# A minibinder against a flavodoxin-like domain

The binder covers a largely hydrophobic surface of its target, a flavodoxin-like domain-containing protein. Helices and loops supply aromatic and aliphatic side chains, with polar and acidic residues alongside. The 91-residue minibinder meets them mainly through its fourth and fifth helices and the neighbouring loops.

Target sequence: MKTLVTYMTQTGNTKKIAEAIYGEITGEKDVKDIEDVSNLEGYDLVFVGFPVLQFNIPEKVSNFVKENVAGKNIAFFMTHAVPEGFEAIHSWTGSCKDIAASGNYLGTFECQGELAQPVIDMLLESDDPQMKEFGEMGPSTKGQPDESRVQKAREFAKEIQAKVQ

Starting binder: MSAEETFVRFIMDLEGVSEEEARRLAEAAIEKWEEYLRRNGEDAPIDAELVERIMREVFGKEVDKEAVREALEGLGSSLKDLVAFMVFVMQ

Co-folded model of the target and the binder:
């Protein structure tokens, strides 16, 4: 069993989760930025991580997975800045399963990342009540992903490995 | 700082483009919003279809329209509301 942990990251939130997952992998393993991975040859299990961007899975990640996932065991991890319980989280999880359709989809880990202060400030100035609510949630995202979320990512890595062993 | 100038600043940071290019993009986005208001009334709330169109036509980016719709419940209709939401979506 050889495992790849690969990720896209902009602010380091997703990389932090990728490193936690990587630390829990037993056997042969690599961790790589997705830009350094041309295909999945030689790997039996792959973790693919990304930040949600523009309320969506980044096209680069989606294209990479669709092109390479055939015959692979695959799990995802994603970071986002939306509140817990947001229905779109389930939609994005469903999209992960869909883009992995030619492989063996094993699950998706999600967690909140930090919302940038300038974004918080603009949200709080909005006249829209829901936008203000997102801004009011913003301070609670400071320091995310925290150690609790990192530990949940480690537990996810163990769970996924158990499914293929 | 005006909403438009704030939007220009965020576009510069988020897209990594010059001030001139950011201003062009901001003006294009605002123009699409103004056209939307002309068709739907000057008090028309910002909706997910408008946001999706701006993201696609101005910024060349795909957005999950259902996620946008979920975020836009209880909509505003001012330039300030447009800028706040666009910045949130674009990150």
């Amino acid at each position: 069993m050889k495992t790849l942990v690969t990720y896209m990251t902009q602010t380091g939130n997703t990389k932090k989760i990728a490193e936690a997952i990587y630390g829990e992998i037993t056997g042969e393993k690599d961790v790589k930025d997705i830009e350094d991975v041309s295909n999945l040859e030689g790997y039996d299990l792959v973790f693919v991580g990304f930040p949600v961007l523009q309320f969506n899975i980044p096209e680069k990640v989606s294209n990479f997975v669709k092109e390479n996932v055939a015959g692979k065991n695959i799990a995802f991890f994603m970071t986002h800045a939306v509140p817990e319980g947001f229905e779109a989280i389930h939609s994005w999880t469903g999209s992960c399963k869909d883009i992995a359709a030619s492989g063996n989809y094993l699950g998706t880990f999600e967690c909140q990342g930090e919302l940038a202060q300038p974004v918080i400030d603009m949200l709080l100035e909005s006249d829209d009540p829901q936008m203000k609510e997102f801004g009011e949630m913003g301070p609670s995202t400071k320091g995310q992903p925290d150690e609790s979320r990192v530990q949940k990512a480690r537990e996810f890595a163990k769970e996924i490995q158990a499914k293929v062993q | 700082m005006s909403a438009e100038e704030t939007f220009v600043r965020f576009i510069m940071d988020l897209e990594g483009v010059s001030e001139e290019e950011a201003r062009r993009l901001a003006e294009a986005a605002i123009e699409k919003w103004e056209e939307y208001l002309r068709r739907n009334g000057e008090d028309a709330p910002i909706d997910a279809e408008l946001v999706e169109r701006i993201m696609r036509e101005v910024f060349g980016k795909e957005v999950d329209k259902e996620a946008v719709r979920e975020a836009l419940e209880g909509l505003g209709s001012s330039l300030k509301d447009l800028v706040a939401f666009m910045v949130f979506v674009m990150q």

All structures and binding changes here are computational predictions, not experimental observations. Each round makes one mutation in the best design so far, and "position" always refers to the binder.

## The binder's helices

Q: Round 1 changes V to M at position 87, in helix 5, where valine touches target V119. What happens to predicted binding?

A: The mutation is predicted to boost binding greatly and is carried forward. Methionine keeps target V119 and also reaches P118 and M122, probably because its long, flexible chain can lie along that helix. Elsewhere, binder D64 gains a backbone hydrogen bond with target F55, while binder Q91 loses one with target Q54.

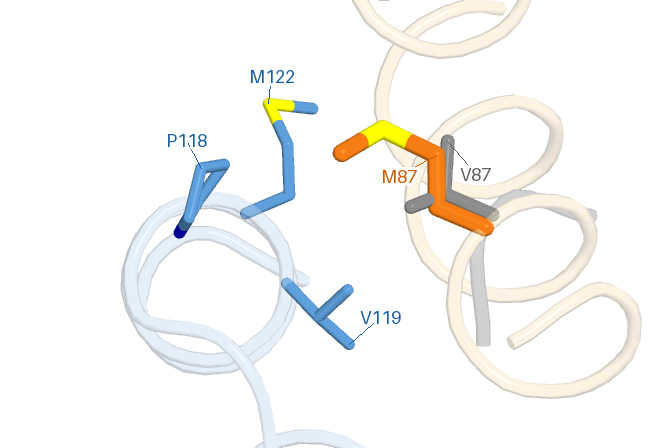
V to M at position 87, with the old side chain in gray, the new one in orange, and target P118, V119 and M122 in blue. Here and below, any dashes link polar atoms that lie close in one sampled model; the text follows the consensus of the predictions, so the two can differ.

Q: Round 2 changes A to G at position 29, in helix 2. The alanine has no lasting contact with the target. How does the variant compare?

A: It performs about the same in silico, and alanine stays. Glycine makes no lasting contact either. It can destabilize helices, but no such cost is evident here.

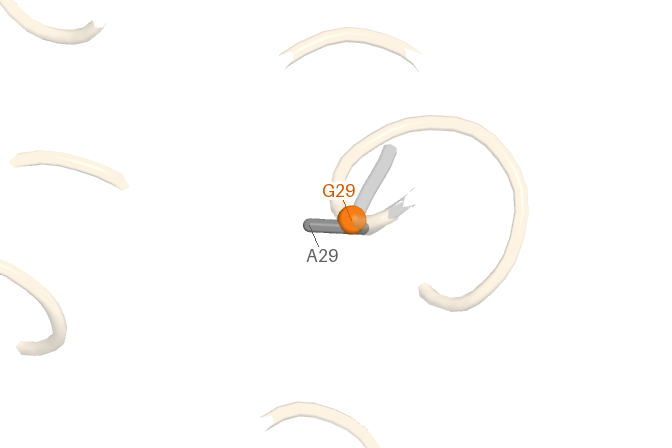
A to G at position 29, with no target residue near enough to draw.

Q: Round 3 changes E to M at position 70, in helix 4. Glutamate rests against target F86 and E87 and hydrogen-bonds to the backbone of target E87 and A88, while its own backbone bonds to target Q130. What does a nonpolar replacement do?

A: This variant is expected to be a stronger binder and becomes the best design so far. Methionine lies against target E87 and A88 and keeps the backbone bond to Q130. Nonpolar contact here may be worth more than hydrogen bonds for which water competes.

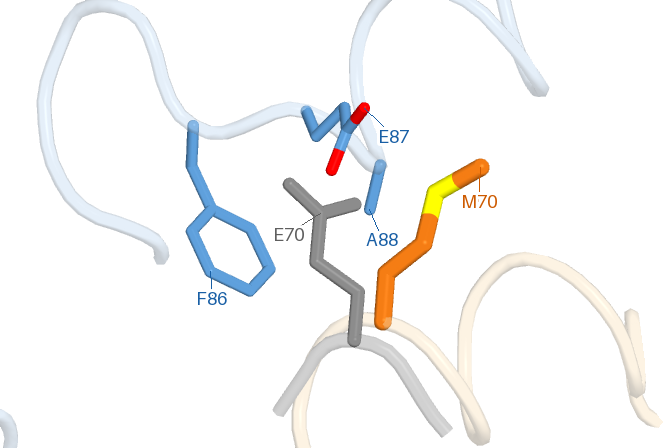
E to M at position 70, beside target F86, E87 and A88.

## The hydrophobic pocket

Q: Round 4 changes F to T at position 88, in helix 5. The ring sits among target F55, L115, V119, L123 and F134. How does threonine fare?

A: It underperforms in silico, so phenylalanine stays. Threonine still touches target F55 and F134 but loses L115, V119 and L123. The small, partly polar side chain probably cannot fill the space as the ring does.

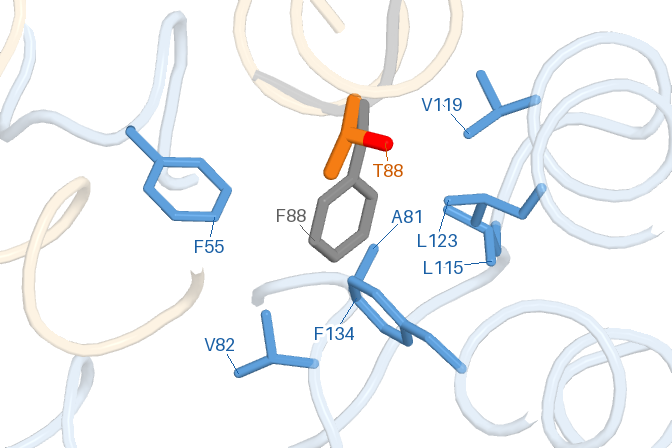
F to T at position 88, among target F55, L115, V119, L123 and F134.

Q: Round 5 changes F to M at position 88, replacing the same ring between the target's phenylalanines and aliphatic residues. What is the effect?

A: Methionine is predicted to diminish binding greatly and is dropped. It too retains only target F55 and F134, suggesting that hydrophobicity cannot substitute for a broad, flat shape. The contacts do not explain why it fares worse than threonine.

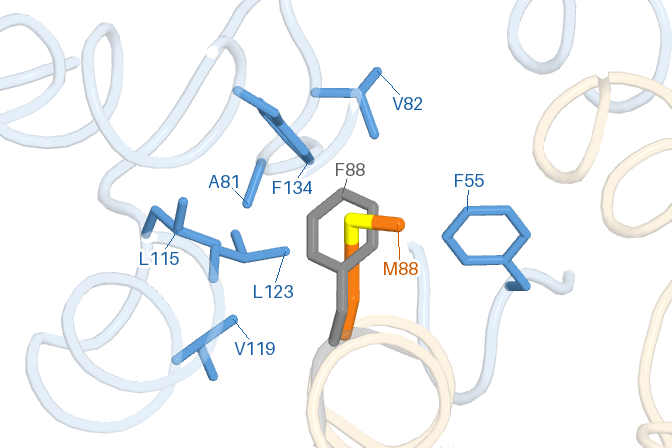
F to M at position 88, among target F55, L115, V119, L123 and F134.

## The surfaces flanking the pocket

Q: Round 6 changes V to I at position 63, in the loop before helix 4, where valine leans on target Q54. Does an extra carbon matter?

A: The variant is expected to be a weaker binder, and valine stays. Isoleucine still touches target Q54, while binder F10 and Q91 lose contact with target V119 and A116, respectively. The binder may shift, but the local contacts offer no clear explanation.

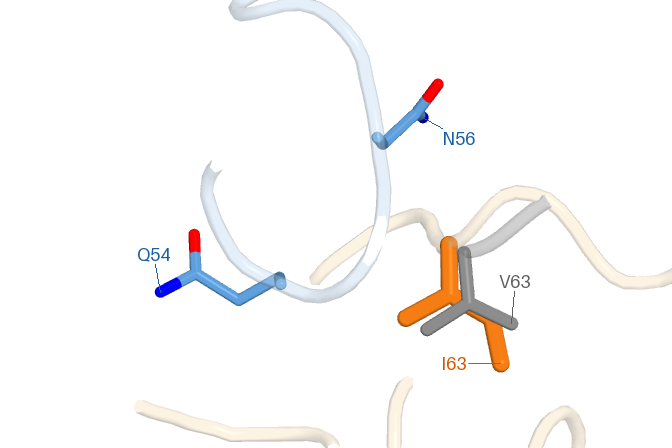
V to I at position 63, near target Q54 and N56.

Q: Round 7 changes M to L at position 87, where methionine spans target P118, V119 and M122. How does leucine compare?

A: It underperforms by a wide margin in silico and is not kept. Leucine has the same neighbours, but hydrogen bonds from binder A71, L75 and D81 to target Q130, D128 and D127 disappear. Its branched shape may alter how the binder sits, with costs elsewhere.

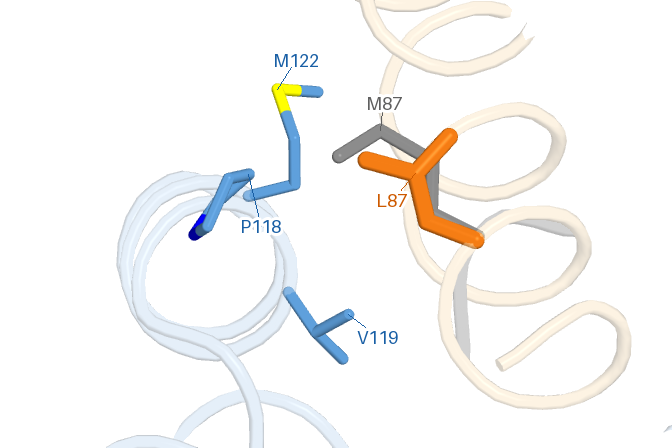
M to L at position 87, against target P118, V119 and M122.

Q: Round 8 changes A to E at position 67, in helix 4. Alanine's methyl group meets target A88 and W92. What follows?

A: The mutation is predicted to diminish binding sharply, so alanine remains. Glutamate touches target F55 and A88 and hydrogen-bonds to S91, but loses W92. Binder D64 also loses its hydrogen bonds to target F55 and S91 and its contact with N56. The larger side chain probably crowds that binder loop away.

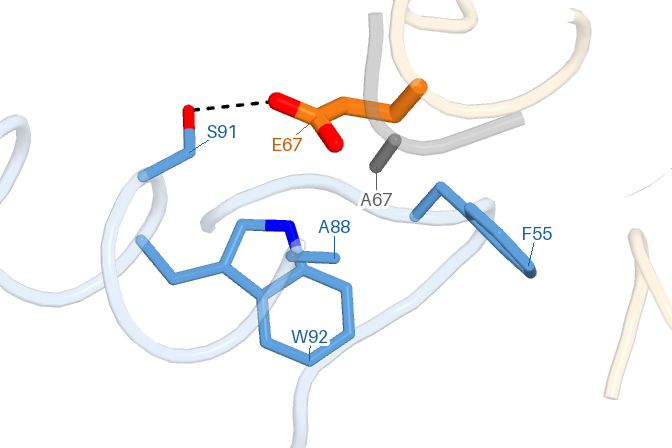
A to E at position 67, with target F55, A88, S91 and W92.

Q: Round 9 changes E to D at position 62, a loop residue whose backbone hydrogen-bonds to target N56. What does shortening it do?

A: Predicted binding is essentially unchanged, and glutamate stays. Aspartate only grazes target Q54 and N56, suggesting that the original hydrogen bond contributes little.

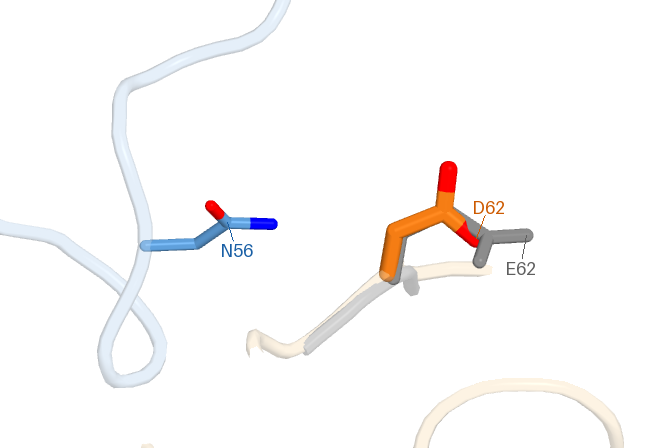
E to D at position 62, near target N56.

Q: Round 10 changes M to F at position 87, where methionine lies along target P118, V119 and M122. How does a ring fare there?

A: A much weaker binder is expected, and methionine is retained. Phenylalanine meets target A116 and V119 but misses P118 and M122. Compared with valine, leucine and phenylalanine, methionine seems to offer the best combination of reach and flexibility.

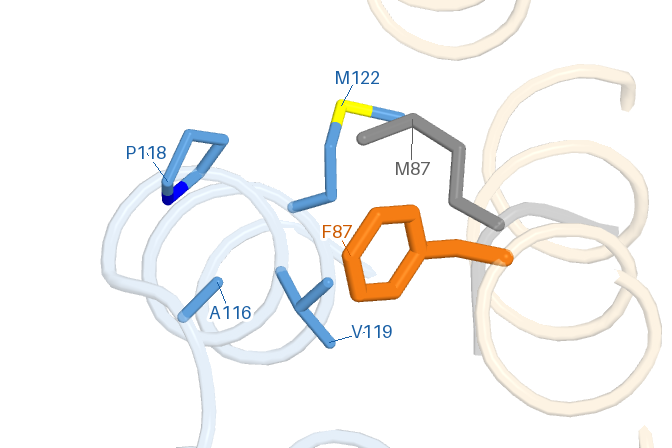
M to F at position 87, with target A116, P118, V119 and M122.

Q: Round 11 changes A to F at position 67, where alanine touches target A88 and W92. What does an aromatic side chain do?

A: It heavily underperforms in silico and is set aside. The ring contacts target F55, A88 and S91, while binder D64 loses the same interactions as in round 8. Since charged and aromatic replacements behave alike, bulk is the likely problem.

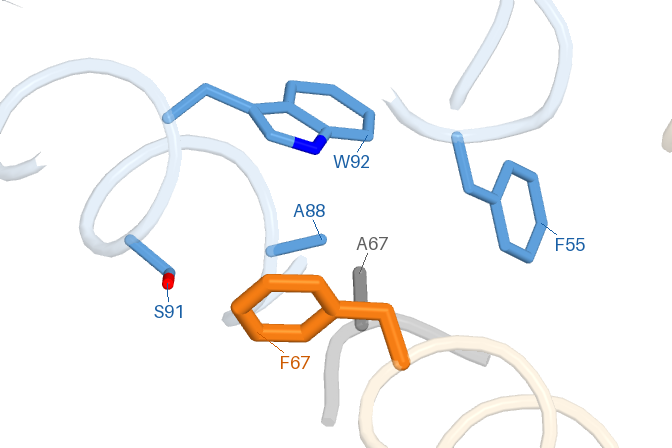
A to F at position 67, with target F55, A88, S91 and W92.

## The polar rim and the pocket it borders

Q: Round 12 changes E to G at position 73, in the loop after helix 4. Glutamate touches target Q130 and lies near D128. What comes of removing its side chain?

A: The variant outperforms the best design so far in silico and takes its place. Glycine only brushes target D128 and Q130. The gain probably reflects relief of repulsion between negative charges, though added loop flexibility could also contribute.

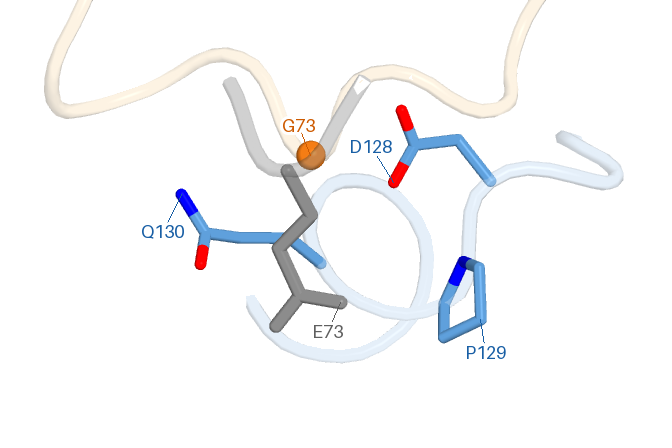
E to G at position 73, beside target D128, P129 and Q130.

Q: Round 13 changes F to N at position 88, whose ring contacts target F55, L115, V119, L123 and F134. How does an amide compare?

A: Asparagine is predicted to diminish binding greatly and is not adopted. It reaches only target L123 and F134. It likely leaves the pocket underfilled while placing a polar group in oily surroundings.

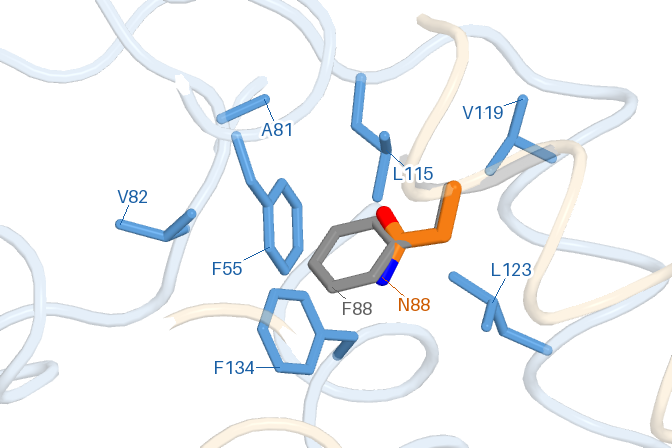
F to N at position 88, among target F55, L115, V119, L123 and F134.

Q: Round 14 changes D to N at position 64, in the loop before helix 4. Aspartate shares a backbone hydrogen bond with target F55, bonds to S91 and touches W92. Does its charge matter?

A: The two designs are about level in silico, so aspartate stays. Asparagine keeps the bond to target S91 and touches N56 in place of F55 and W92. The charge itself appears dispensable.

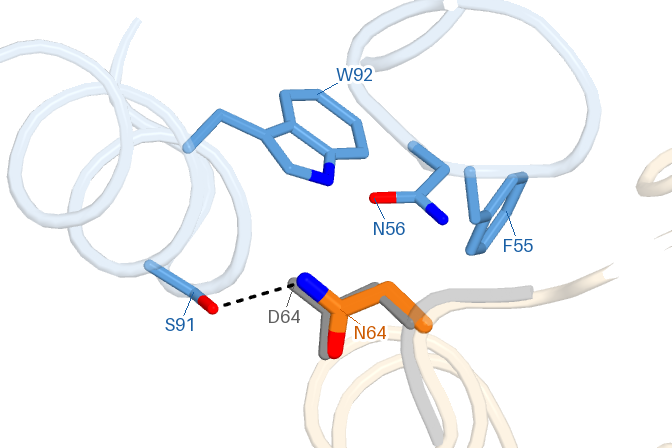
D to N at position 64, with target F55, N56, S91 and W92.

Q: Round 15 changes M to Q at position 70. Methionine rests on target E87 and A88, with its backbone bonded to target Q130. What does a neutral, polar side chain do?

A: This variant is expected to be a weaker binder and is not carried forward. Glutamine keeps the bond to target Q130, but trades methionine's packing for contact with target F86 and a hydrogen bond to the backbone of target A88. Both glutamate and glutamine trail methionine, suggesting that nonpolar character matters beyond simply removing a charge.

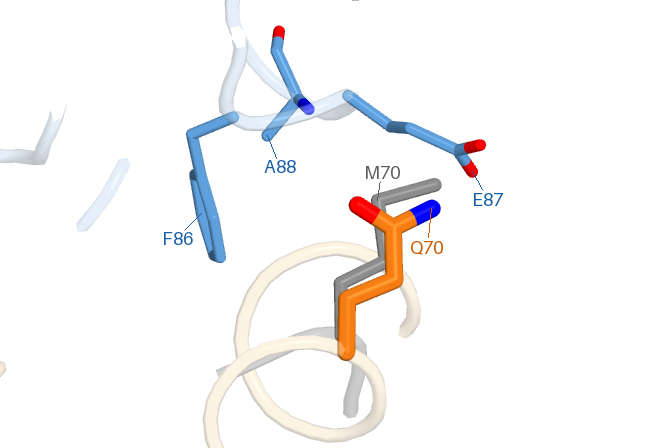
M to Q at position 70, beside target F86, E87 and A88.

## The whole interface

The best design overall combines V to M at position 87, E to M at position 70 and E to G at position 73. It is expected to be a much stronger binder than the start, and its interface is modelled with confidence.

Final binder: MSAEETFVRFIMDLEGVSEEEARRLAEAAIEKWEEYLRRNGEDAPIDAELVERIMREVFGKEVDKEAVRMALGGLGSSLKDLVAFMMFVMQ

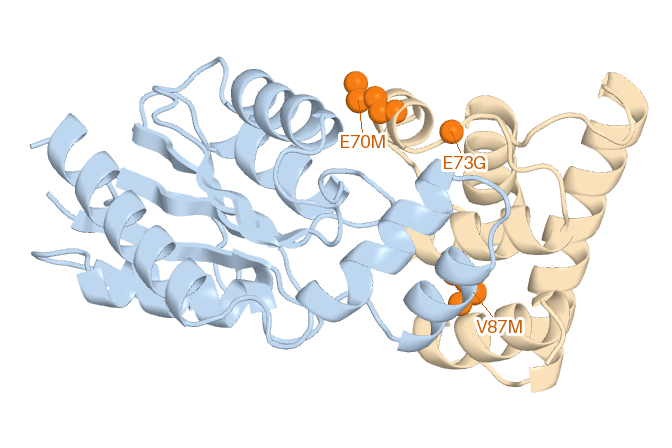
The final complex, with the target in pale blue, the binder in pale orange and the side chains that differ from the start as orange spheres.

The predictions favor a closely fitted hydrophobic pair on helix 5: phenylalanine at position 88 for the pocket of target F55, L115, V119, L123 and F134, and flexible, unbranched methionine at position 87 along target P118, V119 and M122. On helix 4, they favor a small alanine at position 67, beside target W92, and nonpolar methionine at position 70. In the loops, they prefer valine to isoleucine at position 63 and glycine to glutamate at position 73, while tolerating conservative swaps at positions 62 and 64.

They disfavor losing the ring at position 88, branched or aromatic side chains at 87, bulk at 67, polar side chains at 70, and a negative charge at 73 facing target D128.